The starting design is a nanobody with no settled position on its target, a bacterial cupin type-2 domain-containing protein.

Target sequence: MIADDFLKLDEADEAARLQASDNLFHVLFKRDDFSMELFAPRGTDTQTPHTQDEVYVISSGQSQFLRGDQVVSVRAGDALFVPAGMVHRFFDFSDDFRTWVIFFGPEGGCK

Starting nanobody: EVQLVESGGGVVQPGGSLRLSCVASRIDLSDRIMAWYRQTPGNQRDWLATITGLGIASYADSVKGRFTVSRDNAKNTVYLQMNSLRPEDTALYYCRDLDGDYWGQGTLVTVSS

The two are predicted to dock like this:
Amino acid sequence: MIADDFLKLDEADEAARLQASDNLFHVLFKRDDFSMELFAPRGTDTQTPHTQDEVYVISSGQSQFLRGDQVVSVRAGDALFVPAGMVHRFFDFSDDFRTWVIFFGPEGGCK
Amino acid sequence: EVQLVESGGGVVQPGGSLRLSCVASRIDLSDRIMAWYRQTPGNQRDWLATITGLGIASYADSVKGRFTVSRDNAKNTVYLQMNSLRPEDTALYYCRDLDGDYWGQGTLVTVSS
């Protein structure tokens, strides 16, 4: 299920697997302090700040995104960075909203 | 059960001001991310402002500089101060707990001459 190597992650196939599950996300790749997930929130995004830096790359749909004192609109193709420990939320997202999530680097974030 | 109750809506002339309140019961707002939205008939609810548990505020471009969100945790209340109101601000205004996805019932604001 969780790969430690890959050439390609097929977004459409992984989205279909995620949609068929009860899960909001699947961890697709993990190697040391680097991991990659596909995330498709339903209802509300109630996540708490993570201990690693993270990048979102929006693969489908659109959403509003809160990070600290900033709110931006995002859509498929956009990338977002969240420093470790920072409050963030997707909200008002479309039914088809999905995003890659990449966690990386040391606990507490890079310098 | 959790309830959010908005109040302070009414009829006001263009250029006027109103202060909306959102009082929560059965939930402590102190650490919650709270938001204000508005809705016109036949349309989706539009996000207006967000305030974090520490009081950090963010605003939609359409209201920035005219609206101010604030909180009083001792009263378990969030406020929306609306200044320089325009006819296009006419809508049903909602407060929302983003963390628990709770909504109030809304309070109507009408801006007309």

Every structure and binding effect described here is computed, not measured. Numbering runs sequentially along each chain, without an antibody scheme. All edits are to the nanobody, and each trial is compared with the baseline, the best design so far.

## Trial 1: I56Y and S58K

Following I56Y and S58K in CDR2, how does binding compare with the baseline?

Prediction: It is worse. The edits add an aromatic ring and a positive charge, but neither design docks reliably, so contacts cannot explain the loss.

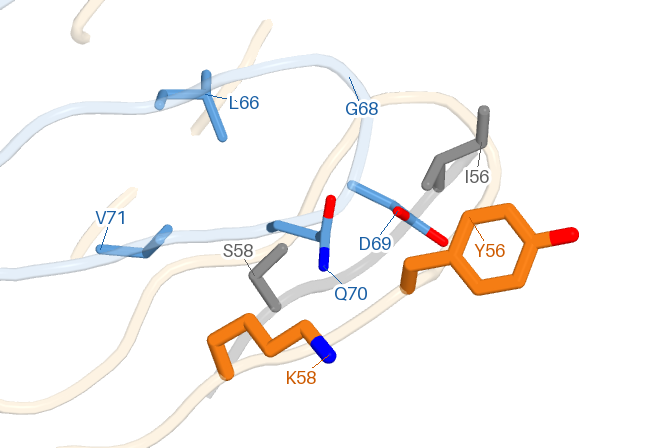
I56Y and S58K with target L66, D69 and V71, showing old side chains in gray, new ones in orange and target residues in blue. Throughout, dashed lines are the polar contacts of just the one model drawn; a bond that most other predictions lack is treated as absent in the text.

## Trial 2: I56P and L98V

Could you tell me whether I56P in CDR2 with L98V in CDR3 makes a weaker binder?

Prediction: Yes, weaker. Proline restricts the backbone and valine shortens a hydrophobic side chain. The placement stays uncertain, and neither edit can be singled out.

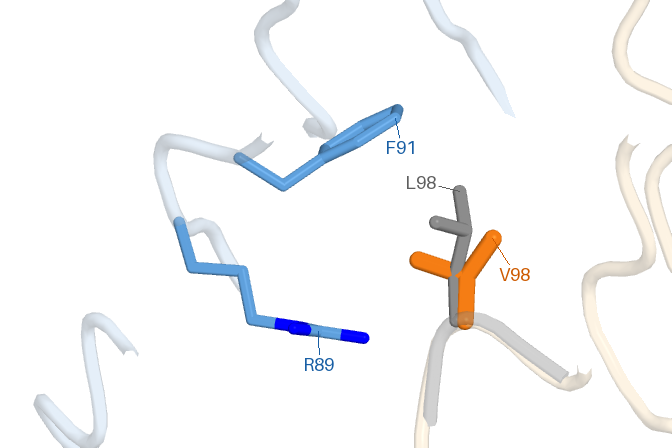
L98V with target R89 and F91, the old binder laid onto the new pose.

## Trial 3: L98F

Is L98F in CDR3 favourable or unfavourable for binding?

Prediction: Unfavourable. Phenylalanine offers a larger, flatter hydrophobic surface than leucine, but no dependable interface emerges to interpret.

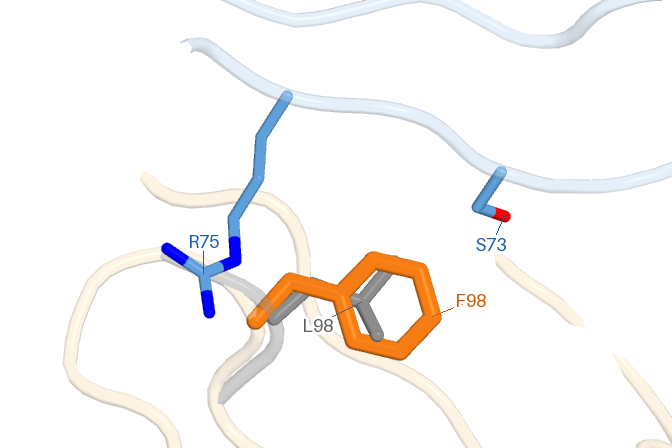
L98F with target S73 and R75, the old binder laid onto the new pose.

## Trial 4: L98G and D99G

Is the L98G and D99G variant worse at binding than the baseline?

Prediction: Yes, it is worse. The glycines remove side chains and may loosen CDR3, though without a settled position the cause is unknown.

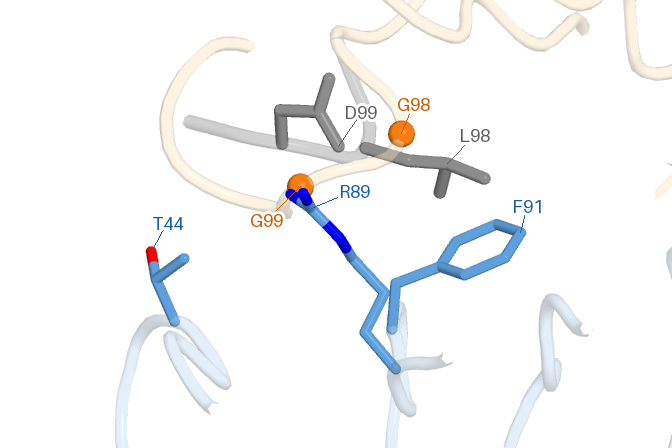
L98G and D99G with target T44, R89 and F91, the old binder laid onto the new pose.

## Trial 5: L98W

How does binding compare with the baseline after L98W?

Prediction: It is worse. Tryptophan's broad ring leaves the docking unresolved. Neither shrinking nor enlarging this CDR3 residue has helped, so the starting design remains the baseline.

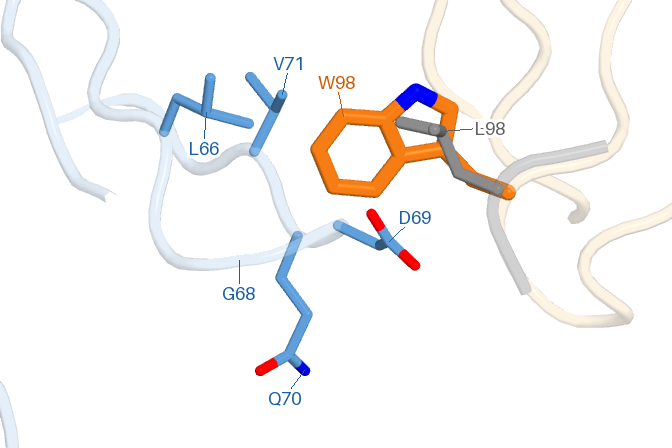
L98W with target L66, D69 and V71, the old binder laid onto the new pose.

## Trial 6: L54E

Might L54E in CDR2 make this a weaker binder?

Prediction: Not weaker; stronger, in fact. The nanobody now takes a defined position, with the new glutamate just grazing target V87. So faint a contact does not explain the gain, though losing an exposed leucine might discourage competing placements. L54E is carried forward.

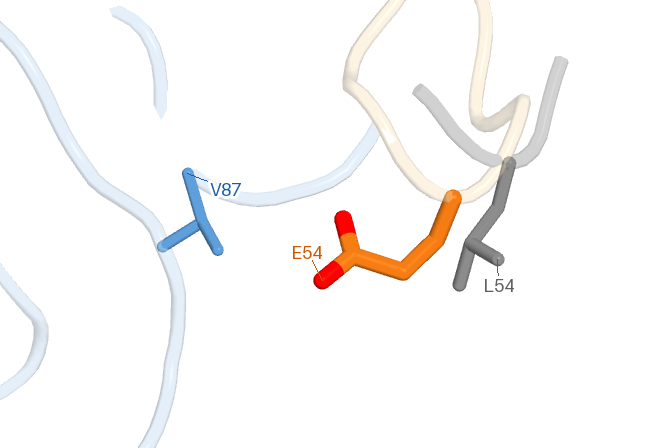
L54E with target V87.

## Trial 7: I33H and D99N

Would you call I33H in CDR1 with D99N in CDR3 favourable or unfavourable?

Prediction: Strongly unfavourable. In the baseline, I33 rests against target L66 and R89, while D99 forms a salt bridge with R89 and a backbone hydrogen bond to target T44. The variant no longer docks reliably. Histidine's polarity, asparagine's missing charge or both could be responsible.

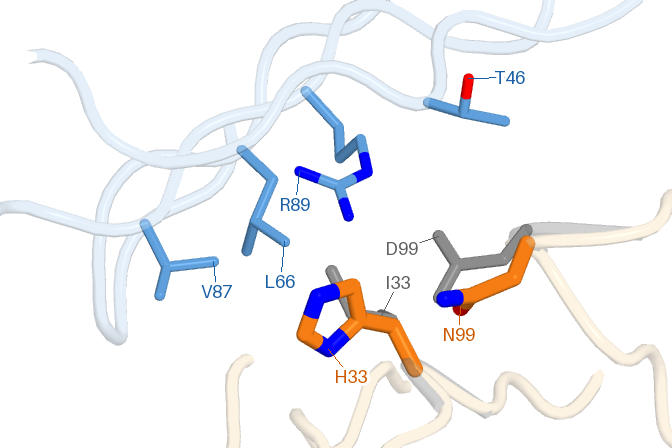
I33H and D99N with target L66, V87 and R89, the variant laid onto the earlier design's pose.

## Trial 8: I56N and D99W

Does the I56N and D99W variant bind worse than the baseline?

Prediction: Yes, far worse. The edits replace I56, which lies against target D69, and the aspartate that pairs with target R89. The placement becomes uncertain again. Losing the charge pair is a plausible cause shared with trial 7, but neither trial isolates it.

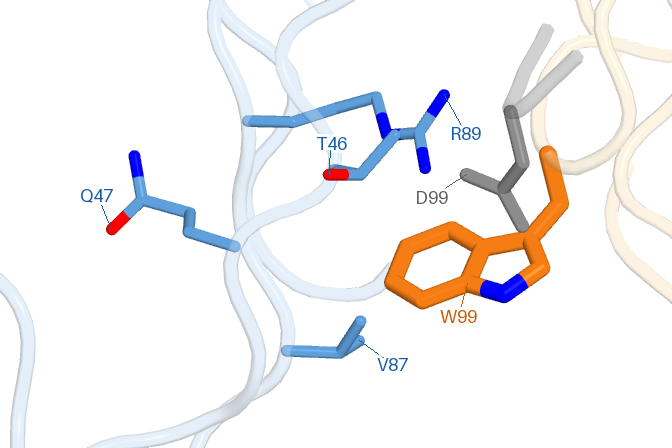
D99W with target T46, V87 and R89.

## Trial 9: R96H

With R96H in CDR3, how does binding compare with the baseline?

Prediction: It is worse. The nanobody's R96 forms a salt bridge with target D92, whereas histidine makes no lasting contact. Shorter and mostly uncharged, it probably cannot serve that acidic partner.

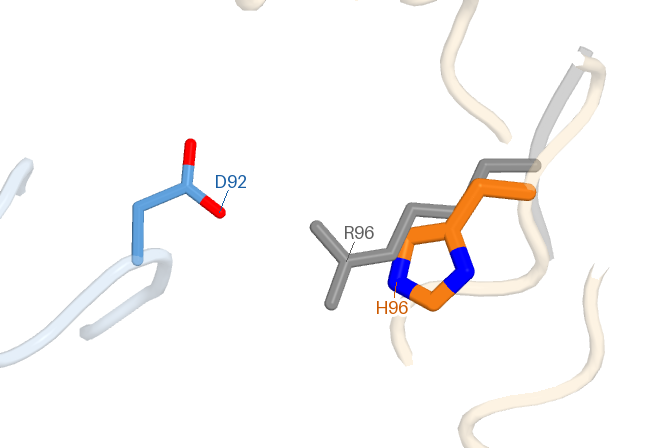
R96H with target D92.

## Trial 10: I33W and S58A

Can you say whether I33W in CDR1 with S58A in CDR2 makes a weaker binder?

Prediction: No, a stronger one. Tryptophan keeps isoleucine's contacts with target L66 and R89 and extends to V87 and H88. Serine only brushes target L66, D69, Q70 and V71, while alanine sits against L66 and D69. The nanobody's L98 also leaves target F91 and gains a backbone hydrogen bond to T44.

A broad ring and a small methyl group plausibly suit the hydrophobic surface around L66, though their contributions cannot be separated. Both edits join L54E in the baseline.

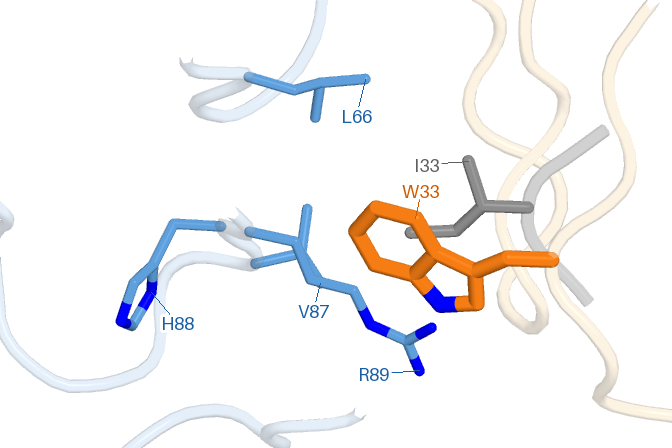
I33W with target L66, V87, H88 and R89.

## Trial 11: D101E

Does D101E in CDR3 count as favourable or unfavourable for binding?

Prediction: Strongly unfavourable. Glutamate keeps aspartate's contact with target T44 and even adds a hydrogen bond to it, but the nanobody's W33 loses touch with target H88. The longer side chain may shift the fit, although these changes hardly explain so large a loss.

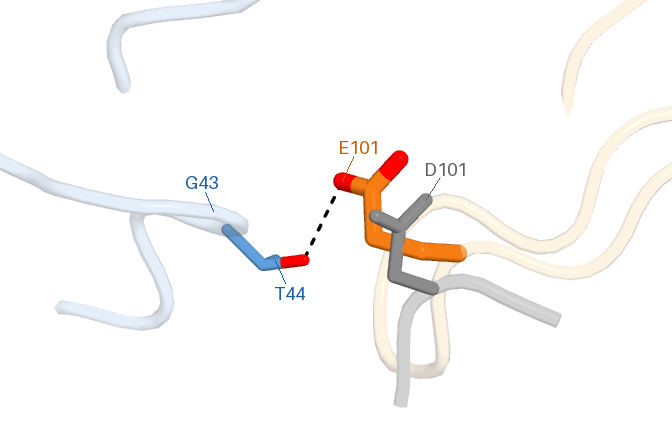
D101E with target G43 and T44.

## Trial 12: L98D

Is the L98D variant a worse binder than the baseline?

Prediction: Yes, it is worse. The backbone hydrogen bond to target T44 survives, but other contacts go: nanobody W33 with target H88, D101 with T44, and the salt bridge from R96 to D92. Leucine may help support CDR3's shape, which would fit the poor showing of every replacement so far.

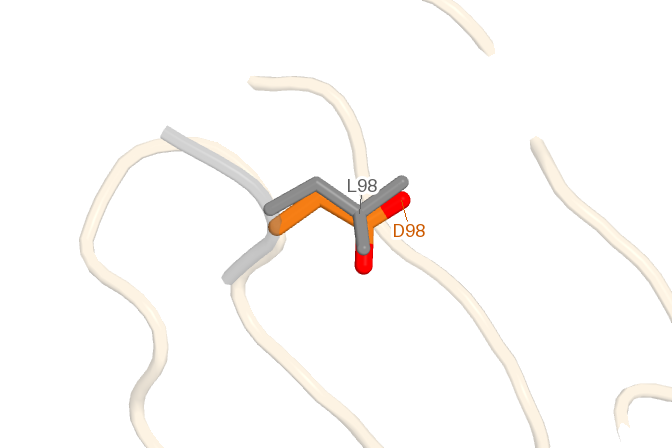
L98D, with no target residue close enough to be drawn.

## Trial 13: T50R and D101Y

After T50R in CDR2 and D101Y in CDR3, how does binding compare with the baseline?

Prediction: It is far worse. Baseline T50 lies against target L66, and D101 against target T44. With both enlarged, the nanobody has no reliable position. Crowding at either site, or a charge beside hydrophobic L66, could be the reason.

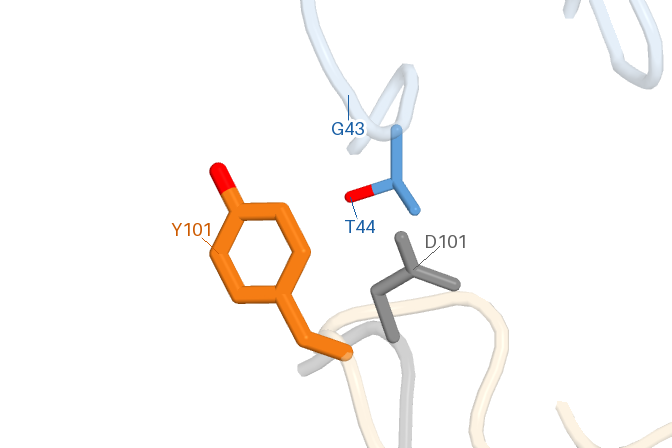
D101Y with target G43 and T44, the variant laid onto the earlier design's pose.

## Trial 14: I56Y

I wonder, does I56Y alone weaken binding?

Prediction: No, it strengthens it. Where isoleucine meets target D69, tyrosine also covers G68 and V87, and the nanobody's T52 now contacts target L66. The flat ring probably spreads better over these loops. The same edit was part of a loss in trial 1, but there it came with S58K in a design with no settled position. I56Y is carried forward.

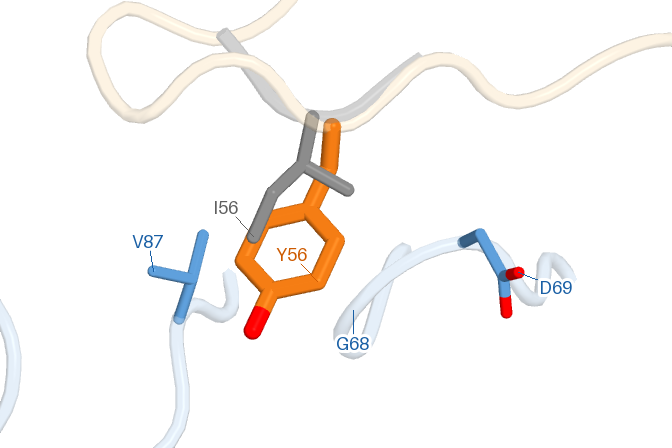
I56Y with target G68, D69 and V87.

## Trial 15: D99I

Is D99I in CDR3 a favourable or an unfavourable edit?

Prediction: Strongly unfavourable. Isoleucine touches target R89 but cannot keep aspartate's salt bridge. Its backbone hydrogen-bonds to target T44, while the nanobody's L98 loses that bond. This single edit suggests that the negative charge matters, in keeping with every other replacement of D99.

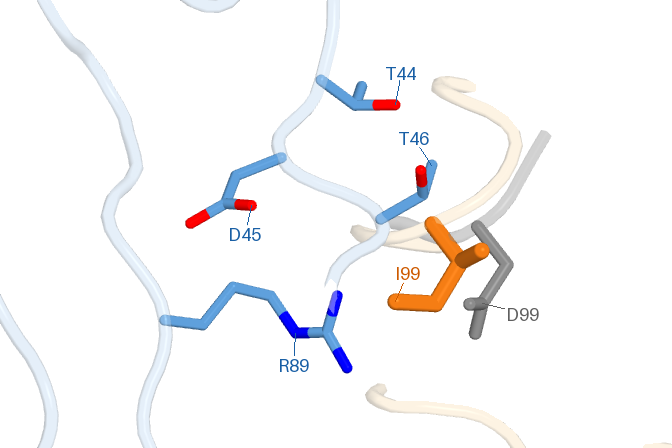
D99I with target T44, T46 and R89.

## Trial 16: A58R

Does the A58R variant bind worse than the baseline?

Prediction: Yes, far worse. Alanine fits against target L66 and D69, but with arginine the docking becomes uncertain. Although D69 offers an opposite charge, there may be too little room for a long side chain. Lysine here was also part of a losing variant.

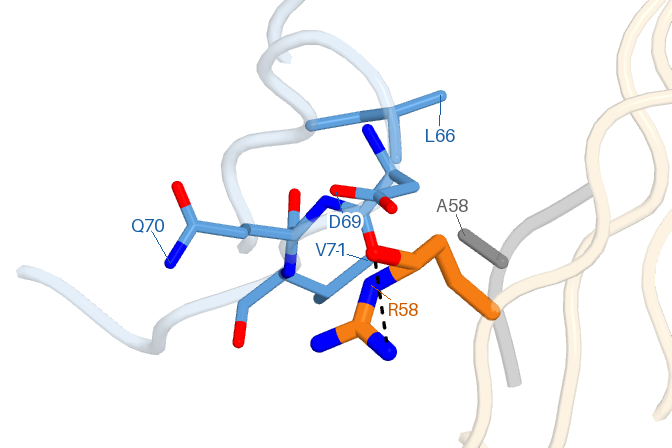
A58R with target L66, D69, Q70 and V71.

## What the target wants

The best design comes from trial 14 and carries I33W, L54E, I56Y and S58A. It is predicted to bind far better than the start, with moderate confidence in the modelled interface.

Final nanobody: EVQLVESGGGVVQPGGSLRLSCVASRIDLSDRWMAWYRQTPGNQRDWLATITGEGYAAYADSVKGRFTVSRDNAKNTVYLQMNSLRPEDTALYYCRDLDGDYWGQGTLVTVSS

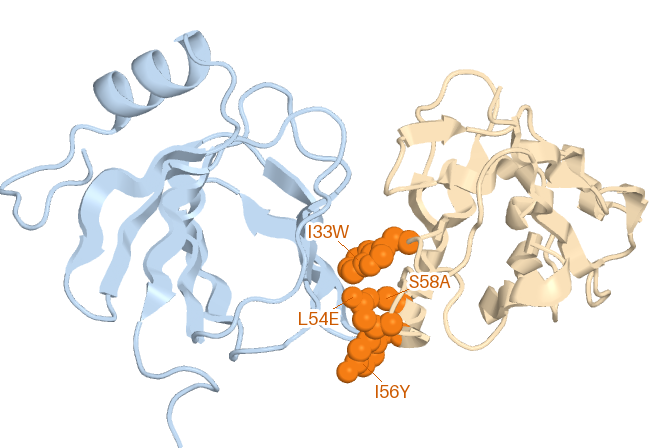
The final complex, with the target pale blue, the binder pale orange and side chains that differ from the start as orange spheres.

The predictions favour broad aromatic rings at nanobody positions 33 and 56, with W33 over target L66, V87, H88 and R89, and Y56 over G68, D69 and V87. Compact nanobody residues T50, T52 and A58 surround target L66. They also favour E54 beside target V87, for reasons the contacts leave unclear.

In CDR3, the predictions favour complementary charges: D99 against target R89, and R96 against target D92. L98 and the short, acidic D101 meet target T44. The framework contributes too, though it was never edited, with Y37 hydrogen-bonding to target D92 and W47 resting on target V71 and F91.

The predictions argue against removing either salt bridge, replacing L98, enlarging D101 or putting a long, positively charged side chain at position 58, and more tentatively at position 50.